The target is a helix-turn-helix transcriptional regulator from Actinomycetes.

Target sequence: MPSDDGRETDPRALRALAHPVRLDLLRLLEAEGALTASRAAELLGLTPKVCSYHLQLLARYGVVEETGEGKGRARPWRLAPRRASYVHRPREDPATADAFARTMPARDARTVEAFIDRRHGLPPEWRNVSTLSSNTLRLPPDRLRALGRDLTEVLDRYRTDAEPPADPASPAGPDGPDGPDGPDARPVQTMLYAVPVEPAGVTEEDEDMI

Starting binder: MIYNFYSRNERLQMLLIFQLLIAKYPDLEIVLHSDNTIDVYDEDGKKLLMRVYKKDGKIIEER

Structure prediction before any mutation:
Amino acid sequence: MPSDDGRETDPRALRALAHPVRLDLLRLLEAEGALTASRAAELLGLTPKVCSYHLQLLARYGVVEETGEGKGRARPWRLAPRRASYVHRPREDPATADAFARTMPARDARTVEAFIDRRHGLPPEWRNVSTLSSNTLRLPPDRLRALGRDLTEVLDRYRTDAEPPADPASPAGPDGPDGPDGPDARPVQTMLYAVPVEPAGVTEEDEDMI
Amino acid sequence: MIYNFYSRNERLQMLLIFQLLIAKYPDLEIVLHSDNTIDVYDEDGKKLLMRVYKKDGKIIEER
Repeated sequence: MPSDDGRETDPRALRALAHPVRLDLLRLLEAEGALTASRAAELLGLTPKVCSYHLQLLARYGVVEETGEGKGRARPWRLAPRRASYVHRPREDPATADAFARTMPARDARTVEAFIDRRHGLPPEWRNVSTLSSNTLRLPPDRLRALGRDLTEVLDRYRTDAEPPADPASPAGPDGPDGPDGPDARPVQTMLYAVPVEPAGVTEEDEDMI
Repeated sequence: MIYNFYSRNERLQMLLIFQLLIAKYPDLEIVLHSDNTIDVYDEDGKKLLMRVYKKDGKIIEER
């Protein structure tokens, strides 16, 4: 086999990923290396019992494992040392693929809702700089494809992690307060969806909702 | 095309790209390999249409 073992991966492994809590746990384990269920629960705002349930389900599919360190229930979890391959075959299990895909907008909605709940506590310079927009356009498919390219190019001009300058004059040095990790910079989540919607027949119900 | 998810962890970044590609291409077979390469095939899983991977900090899409 010239590539990895993707063809031999259990297709049920994608089902383990088709839940937002389990994706969040994988994110945490990738970032932290290893976590107890209690620590993961603190970070996610969940209970240790809920996190343990999801970790055990991920372990059933070989995605995570308990470490040999620690005692009993306090043993940390980590990603399994062998990285899994994942396969989506649209004709074999479209429901799992849909559930997996659906976790992306669900997570993004939670991010926006958290901003709405907490925006009044932002420092003054952050209170009016966010962008929220909702638009409906009429586009044929080639123009929708072009719109997607154009929007991606705009975002690319703001990338900060691809090619950081090796400039010693940067204030990000050990003694500089204004570097890329400076106190005025925050992570900013962008979310970009341009999708066709059902042609809205203009109905009185639709008009009343506007 | 740019898939720049917040993460210093390449595996997580590629998993999120894999998720986006499944949402974007409902009819295609898509594989995320253990080496963090994503292959996109036609609906029968026979013809490679696109490969996505990270090189030098950039996400590369090859056809």

All structures and binding effects described here are computed, not measured.

What happens when the binder changes E to V at position 29 and I to V at position 30? On its first strand, E29 forms a salt bridge with target R89, and I30 pairs backbones with target H88.

Result: Predicted binding is improved, and this mutant becomes the current lead. The pose shifts, V30 keeps the pairing, and V29 only grazes target R89 and its neighbors. Valine's preference for strands may help, though neither mutation is isolated.

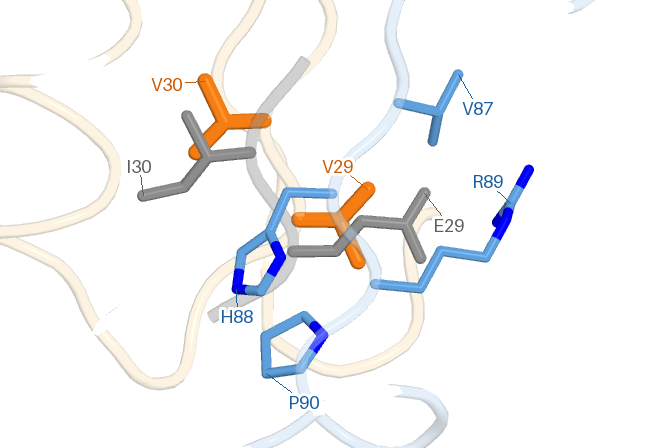
Binder positions 29 and 30 near target V87 to P90, with old side chains gray, new ones orange and target residues blue. Dashes in these pictures mark polar contacts in a single prediction; only those that persist from model to model count as bonds in the text.

How does N to L at position 36 fare? On the binder's second strand, N36 brushes target R83.

Result: The mutant ranks worse. L36 makes only glancing contact with target R82, and binder R11 loses its hydrogen bond to the backbone of target A84. Leucine may suit these charged surroundings poorly.

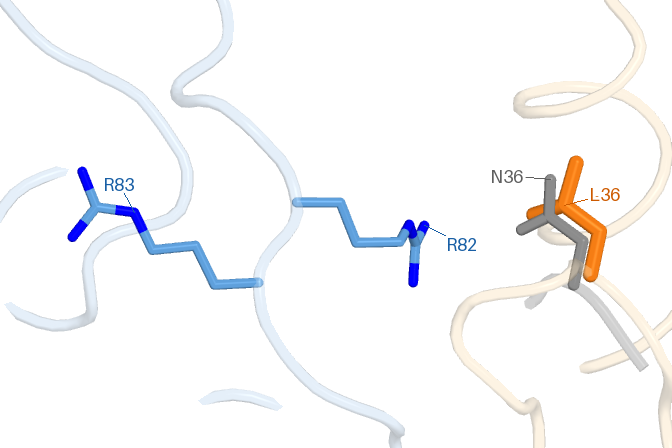
N to L at position 36, with target R82 and R83.

What about S to D at position 7, D to V at position 27 and L to V at position 32? Binder loop residues S7 and D27 graze target E30 and P90, respectively, while L32 lies against target Y86 and pairs with its backbone.

Result: The calculation strongly disfavors this mutant and finds no reliable binding mode. Repulsion from target E30 or poorer coverage of Y86 could contribute.

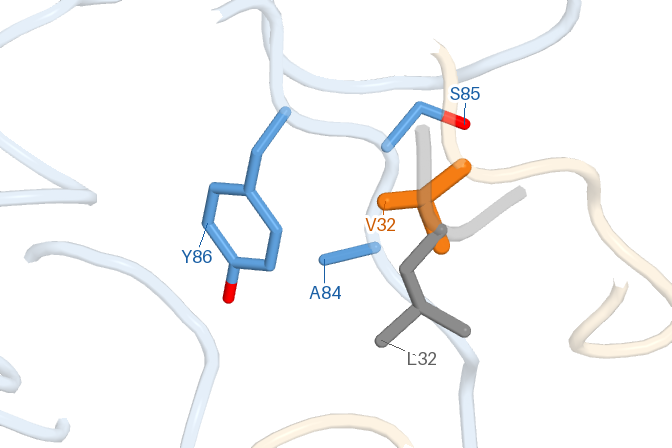
L to V at position 32, with target A84, S85 and Y86.

What does S to E at position 34 do? This binder loop residue rests against target R83, and its backbone hydrogen-bonds to target S85.

Result: Predicted binding is essentially unchanged. E34 makes backbone hydrogen bonds to target R83 and S85 and touches A84, but forms no salt bridge, so its charge apparently adds little.

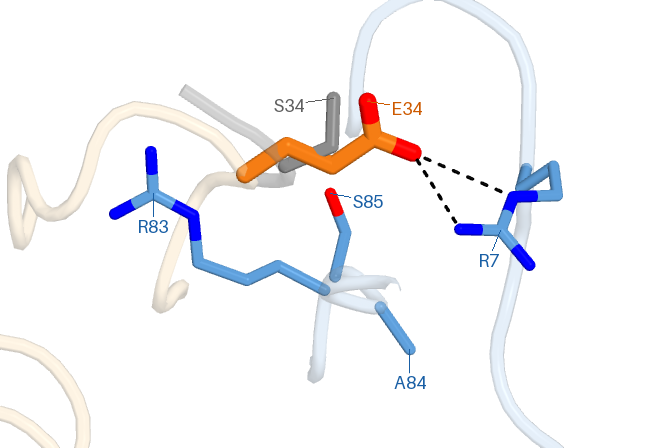
S to E at position 34, with target R7 and R83 to S85.

What follows from R to H at position 11? In the binder's helix, R11 contacts target R83 and hydrogen-bonds to the backbone of target A84.

Result: The mutation is predicted to be neutral. H11 keeps both interactions, suggesting that arginine's full charge is dispensable in this pose.

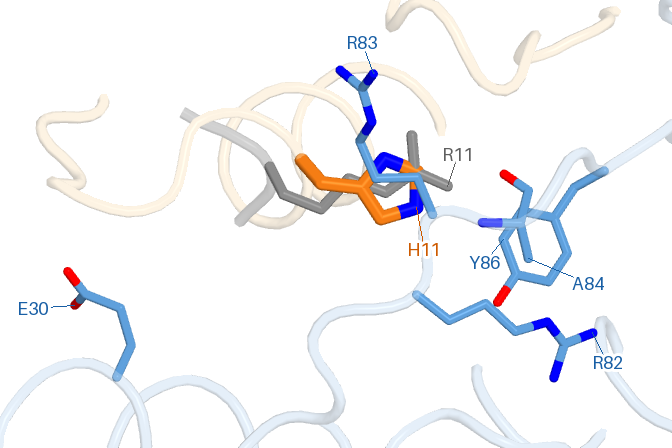
R to H at position 11, with target E30, R82 to A84 and Y86.

How do L to A at position 12, F to M at position 18 and S to E at position 34 work together? Binder L12 touches target R27 and E30, F18 meets target L14 and Y86, and S34 adjoins target R83 and S85.

Result: The mutant ranks better and becomes the current lead. In a shifted pose, A12 retains target E30, M18 adds V87, and E34 bonds to R82 and A84. Binder R8 now pairs backbones with target E30. Since E34 alone is neutral, the smaller or more flexible helix side chains may be what allows a better fit.

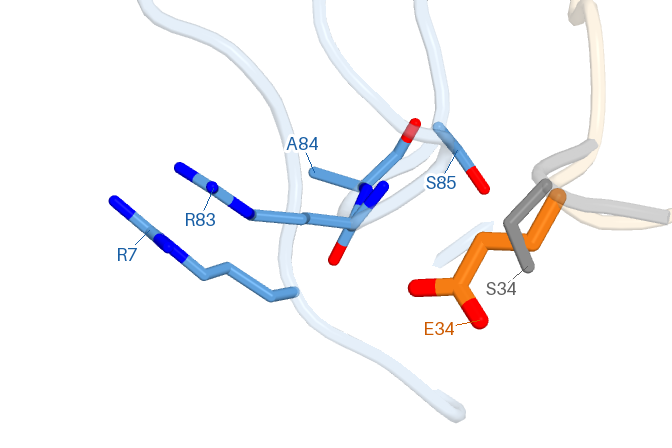
S to E at position 34, with target R7 and R83 to S85.

What comes of A to I at position 12 with L to K at position 32? Binder A12 sits against target E30, and L32 against target Y86.

Result: Predicted binding is greatly reduced. I12 also reaches target L79 and K32 stays paired with Y86, but the pose moves and binder R8 loses contact with target A31. Extra bulk at 12 or charge beside the aromatic ring may be responsible.

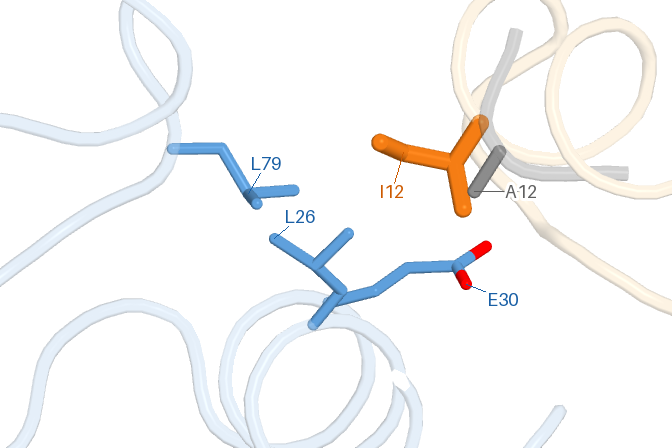
A to I at position 12, with target L26, E30 and L79.

What is the effect of I to E at position 22 and V to A at position 30? Binder I22 nestles among target H88, A97 and F100, while V30 pairs with H88.

Result: This mutant ranks far worse, with no trustworthy pose. A charge in a largely nonpolar patch is probably costly, and alanine may also weaken the strand.

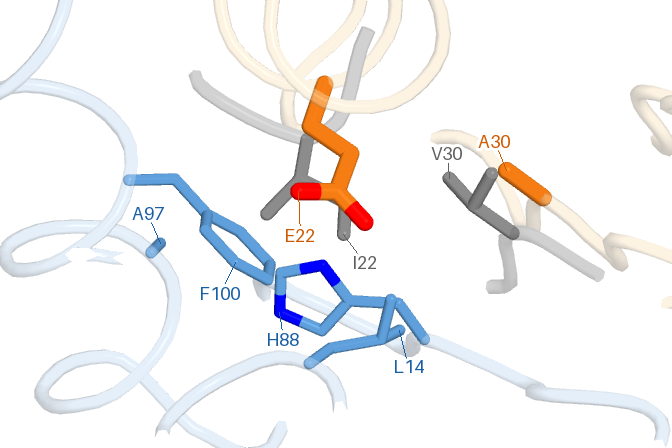
I to E at position 22 and V to A at position 30, with target L14, H88, A97 and F100.

And I to V at position 22, in that same patch of target H88, A97 and F100?

Result: The calculation shows no clear preference. V22 touches the same residues, so a slightly smaller hydrophobic side chain seems sufficient.

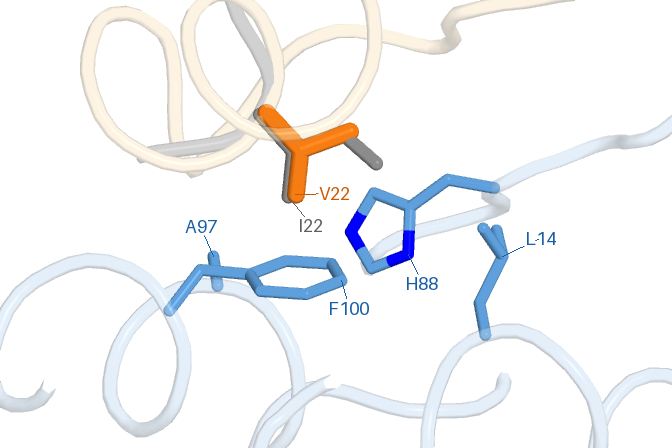
I to V at position 22, with target L14, H88, A97 and F100.

Where do N to R at position 4, R to Y at position 11 and L to S at position 32 lead? Binder N4 has no lasting partner, R11 contacts target L79, R82, A84 and Y86, and L32 lies along Y86.

Result: The combination is predicted to be strongly deleterious. R4 finds no partner, Y11 exchanges the A84 hydrogen bond for one to target Y86, and S32 stays paired. Every replacement of L32 so far accompanies a large predicted loss, hinting that leucine matters, although none is tested alone.

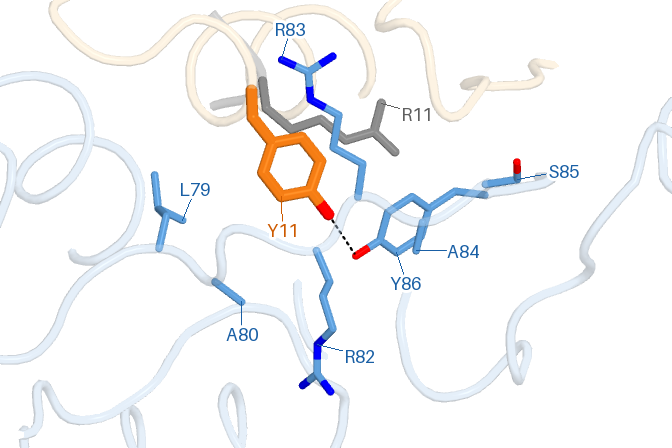
R to Y at position 11, with target L79, A80 and R82 to Y86.

How does E to D at position 34 compare? Binder E34 contacts target R83 and hydrogen-bonds to target R82 and A84.

Result: It ranks about the same. D34 keeps only its backbone bond to R82, suggesting that the side chain contributes little.

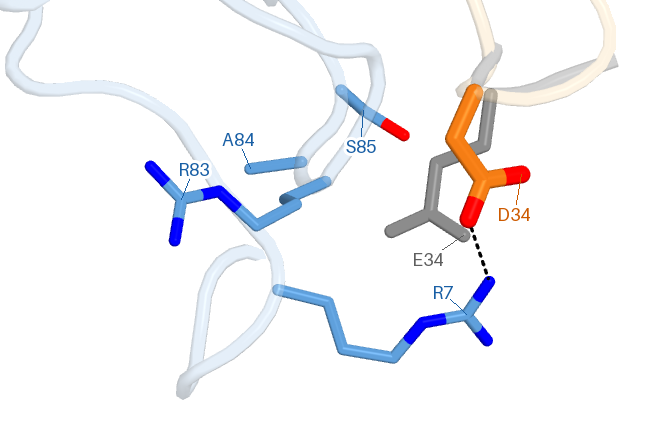
E to D at position 34, with target R7 and R83 to S85.

What about Q to G at position 19? In the binder's helix, Q19 presses against target L23 and F100.

Result: The mutation is favored by the calculation and joins the current lead. G19 hardly reaches F100, but binder I22 gains contact with target L14. Removing a polar side chain from this nonpolar surface may let the helix settle, despite glycine's usual cost to helices.

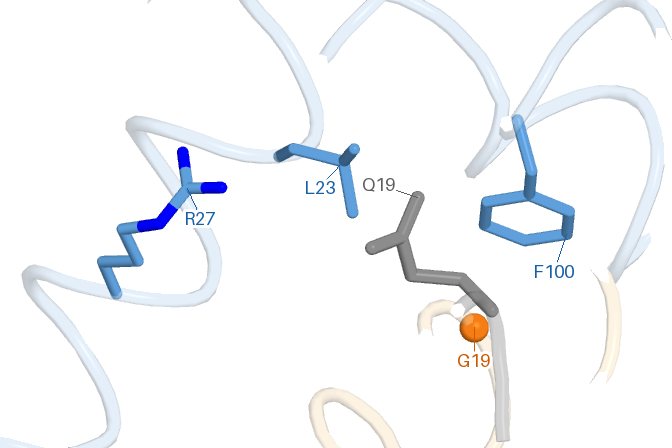
Q to G at position 19, with target L23, R27 and F100.

Does Y to H at position 41 alter the ranking? On the binder's second strand, Y41 rests against target P2.

Result: Predicted binding is about unchanged. H41 keeps that contact, so either ring appears adequate.

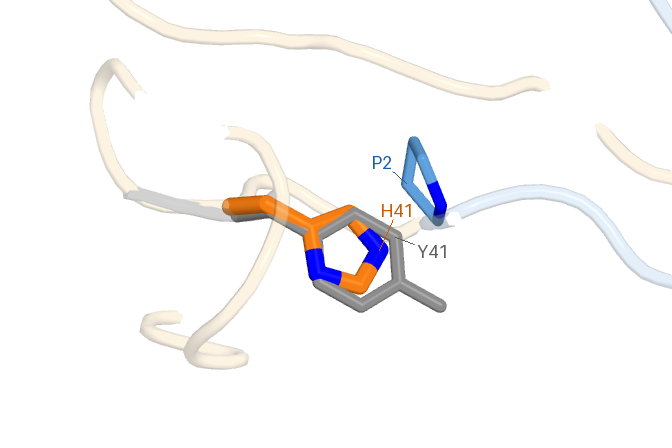
Y to H at position 41, with target P2.

What do R to D at position 11, D to E at position 35 and E to G at position 43 bring? Binder R11 contacts target L79, R82, A84 and Y86, while D35 and E43 skim target R82 and R91, respectively.

Result: Predicted binding falls sharply. D11 forms a salt bridge with R82 but loses the other partners, while E35 and G43 remain peripheral. Binder I22 also loses target L14. The new bridge probably cannot replace the lost packing, though the mutations are not separated.

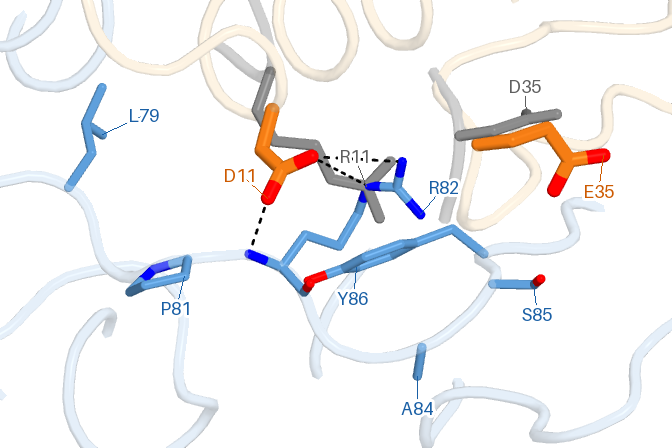
R to D at position 11 and D to E at position 35, with target L79, P81, R82 and A84 to Y86.

How does L to M at position 28 turn out? This binder loop residue lightly touches target H88 and P90.

Result: The mutation is predicted to be neutral. M28 is equally marginal, as expected for a conservative swap at the rim.

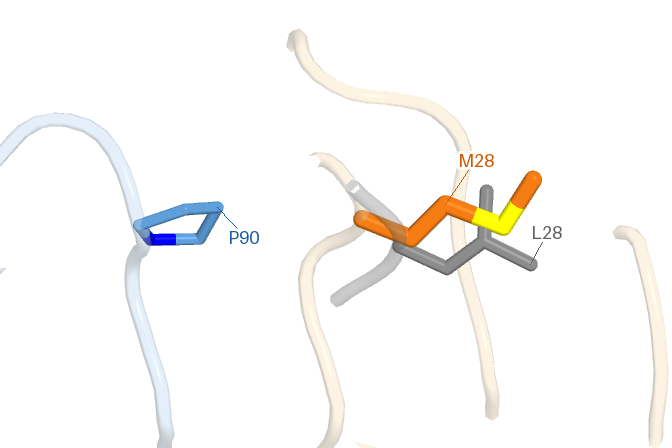
L to M at position 28, with target P90.

What happens with N to E at position 4, F to E at position 5 and L to Q at position 20? These binder residues contact target R159, E30 and M104, respectively.

Result: The ranking hardly moves. None of the new residues holds a steady contact, while binder R8 gains target R78 and binder A12 gains target L26. The old contacts may be minor, or their loss offset.

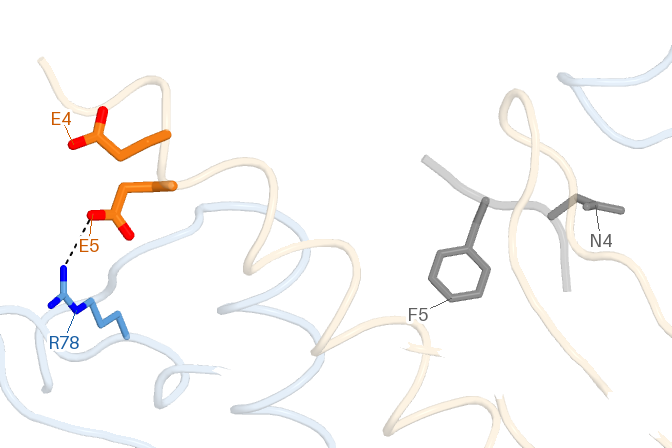
N to E at position 4 and F to E at position 5, with target R78 and the old binder overlaid on the new pose.

What about V to I at position 29 with D to N at position 35? Binder V29 grazes target H88 to P90, and D35 grazes target R82.

Result: Predicted binding is much the same. I29 reaches target M1 and N35 stays marginal, suggesting that both positions tolerate similar side chains.

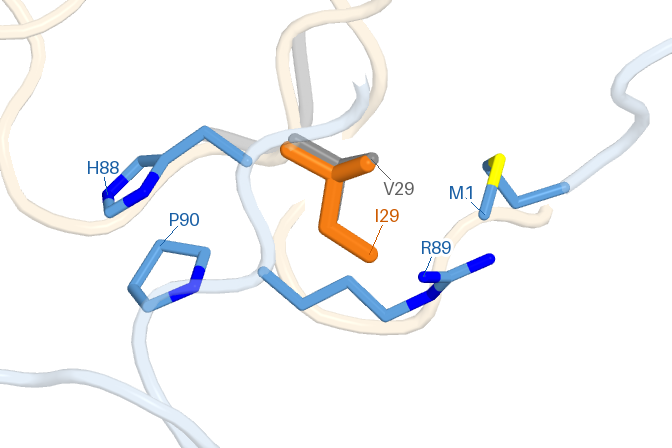
V to I at position 29, with target M1 and H88 to P90.

The best design overall carries L to A at 12, F to M at 18, Q to G at 19, E to V at 29, I to V at 30 and S to E at 34. It ranks far better than the start, with a confidently predicted interface.

Final binder: MIYNFYSRNERAQMLLIMGLLIAKYPDLVVVLHEDNTIDVYDEDGKKLLMRVYKKDGKIIEER

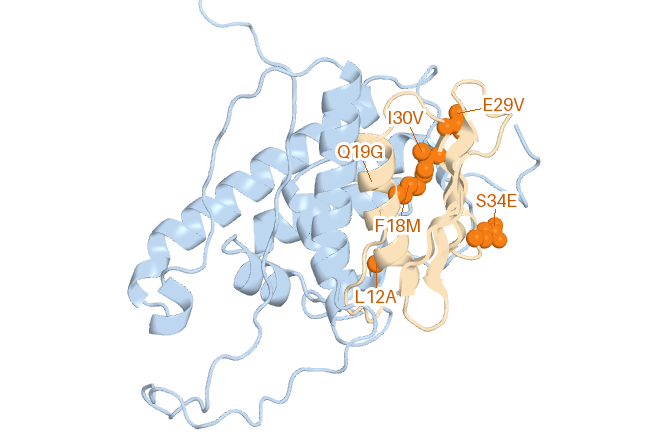
The final complex, with the target pale blue, the binder pale orange and mutated side chains as orange spheres.

The predictions favor a binder whose strand pairs with target Y86 and H88, using valine at binder position 30 and leucine at 32. Its helix should present nonpolar side chains at 15, 16, 18 and 22 to target L14, L17, L26, Y86 and F100, with small residues at 12 and 19. Binder R11 holds the backbone of target A84, as histidine can in an earlier pose, while binder residues 8 and 9 bond to the backbone of target E30. Positions 28, 34 and 41 appear more forgiving.

The calculation disfavors leucine at binder position 36. Judging only from combined mutations, it also argues against charge at 22, aspartate or tyrosine at 11, and replacing L32.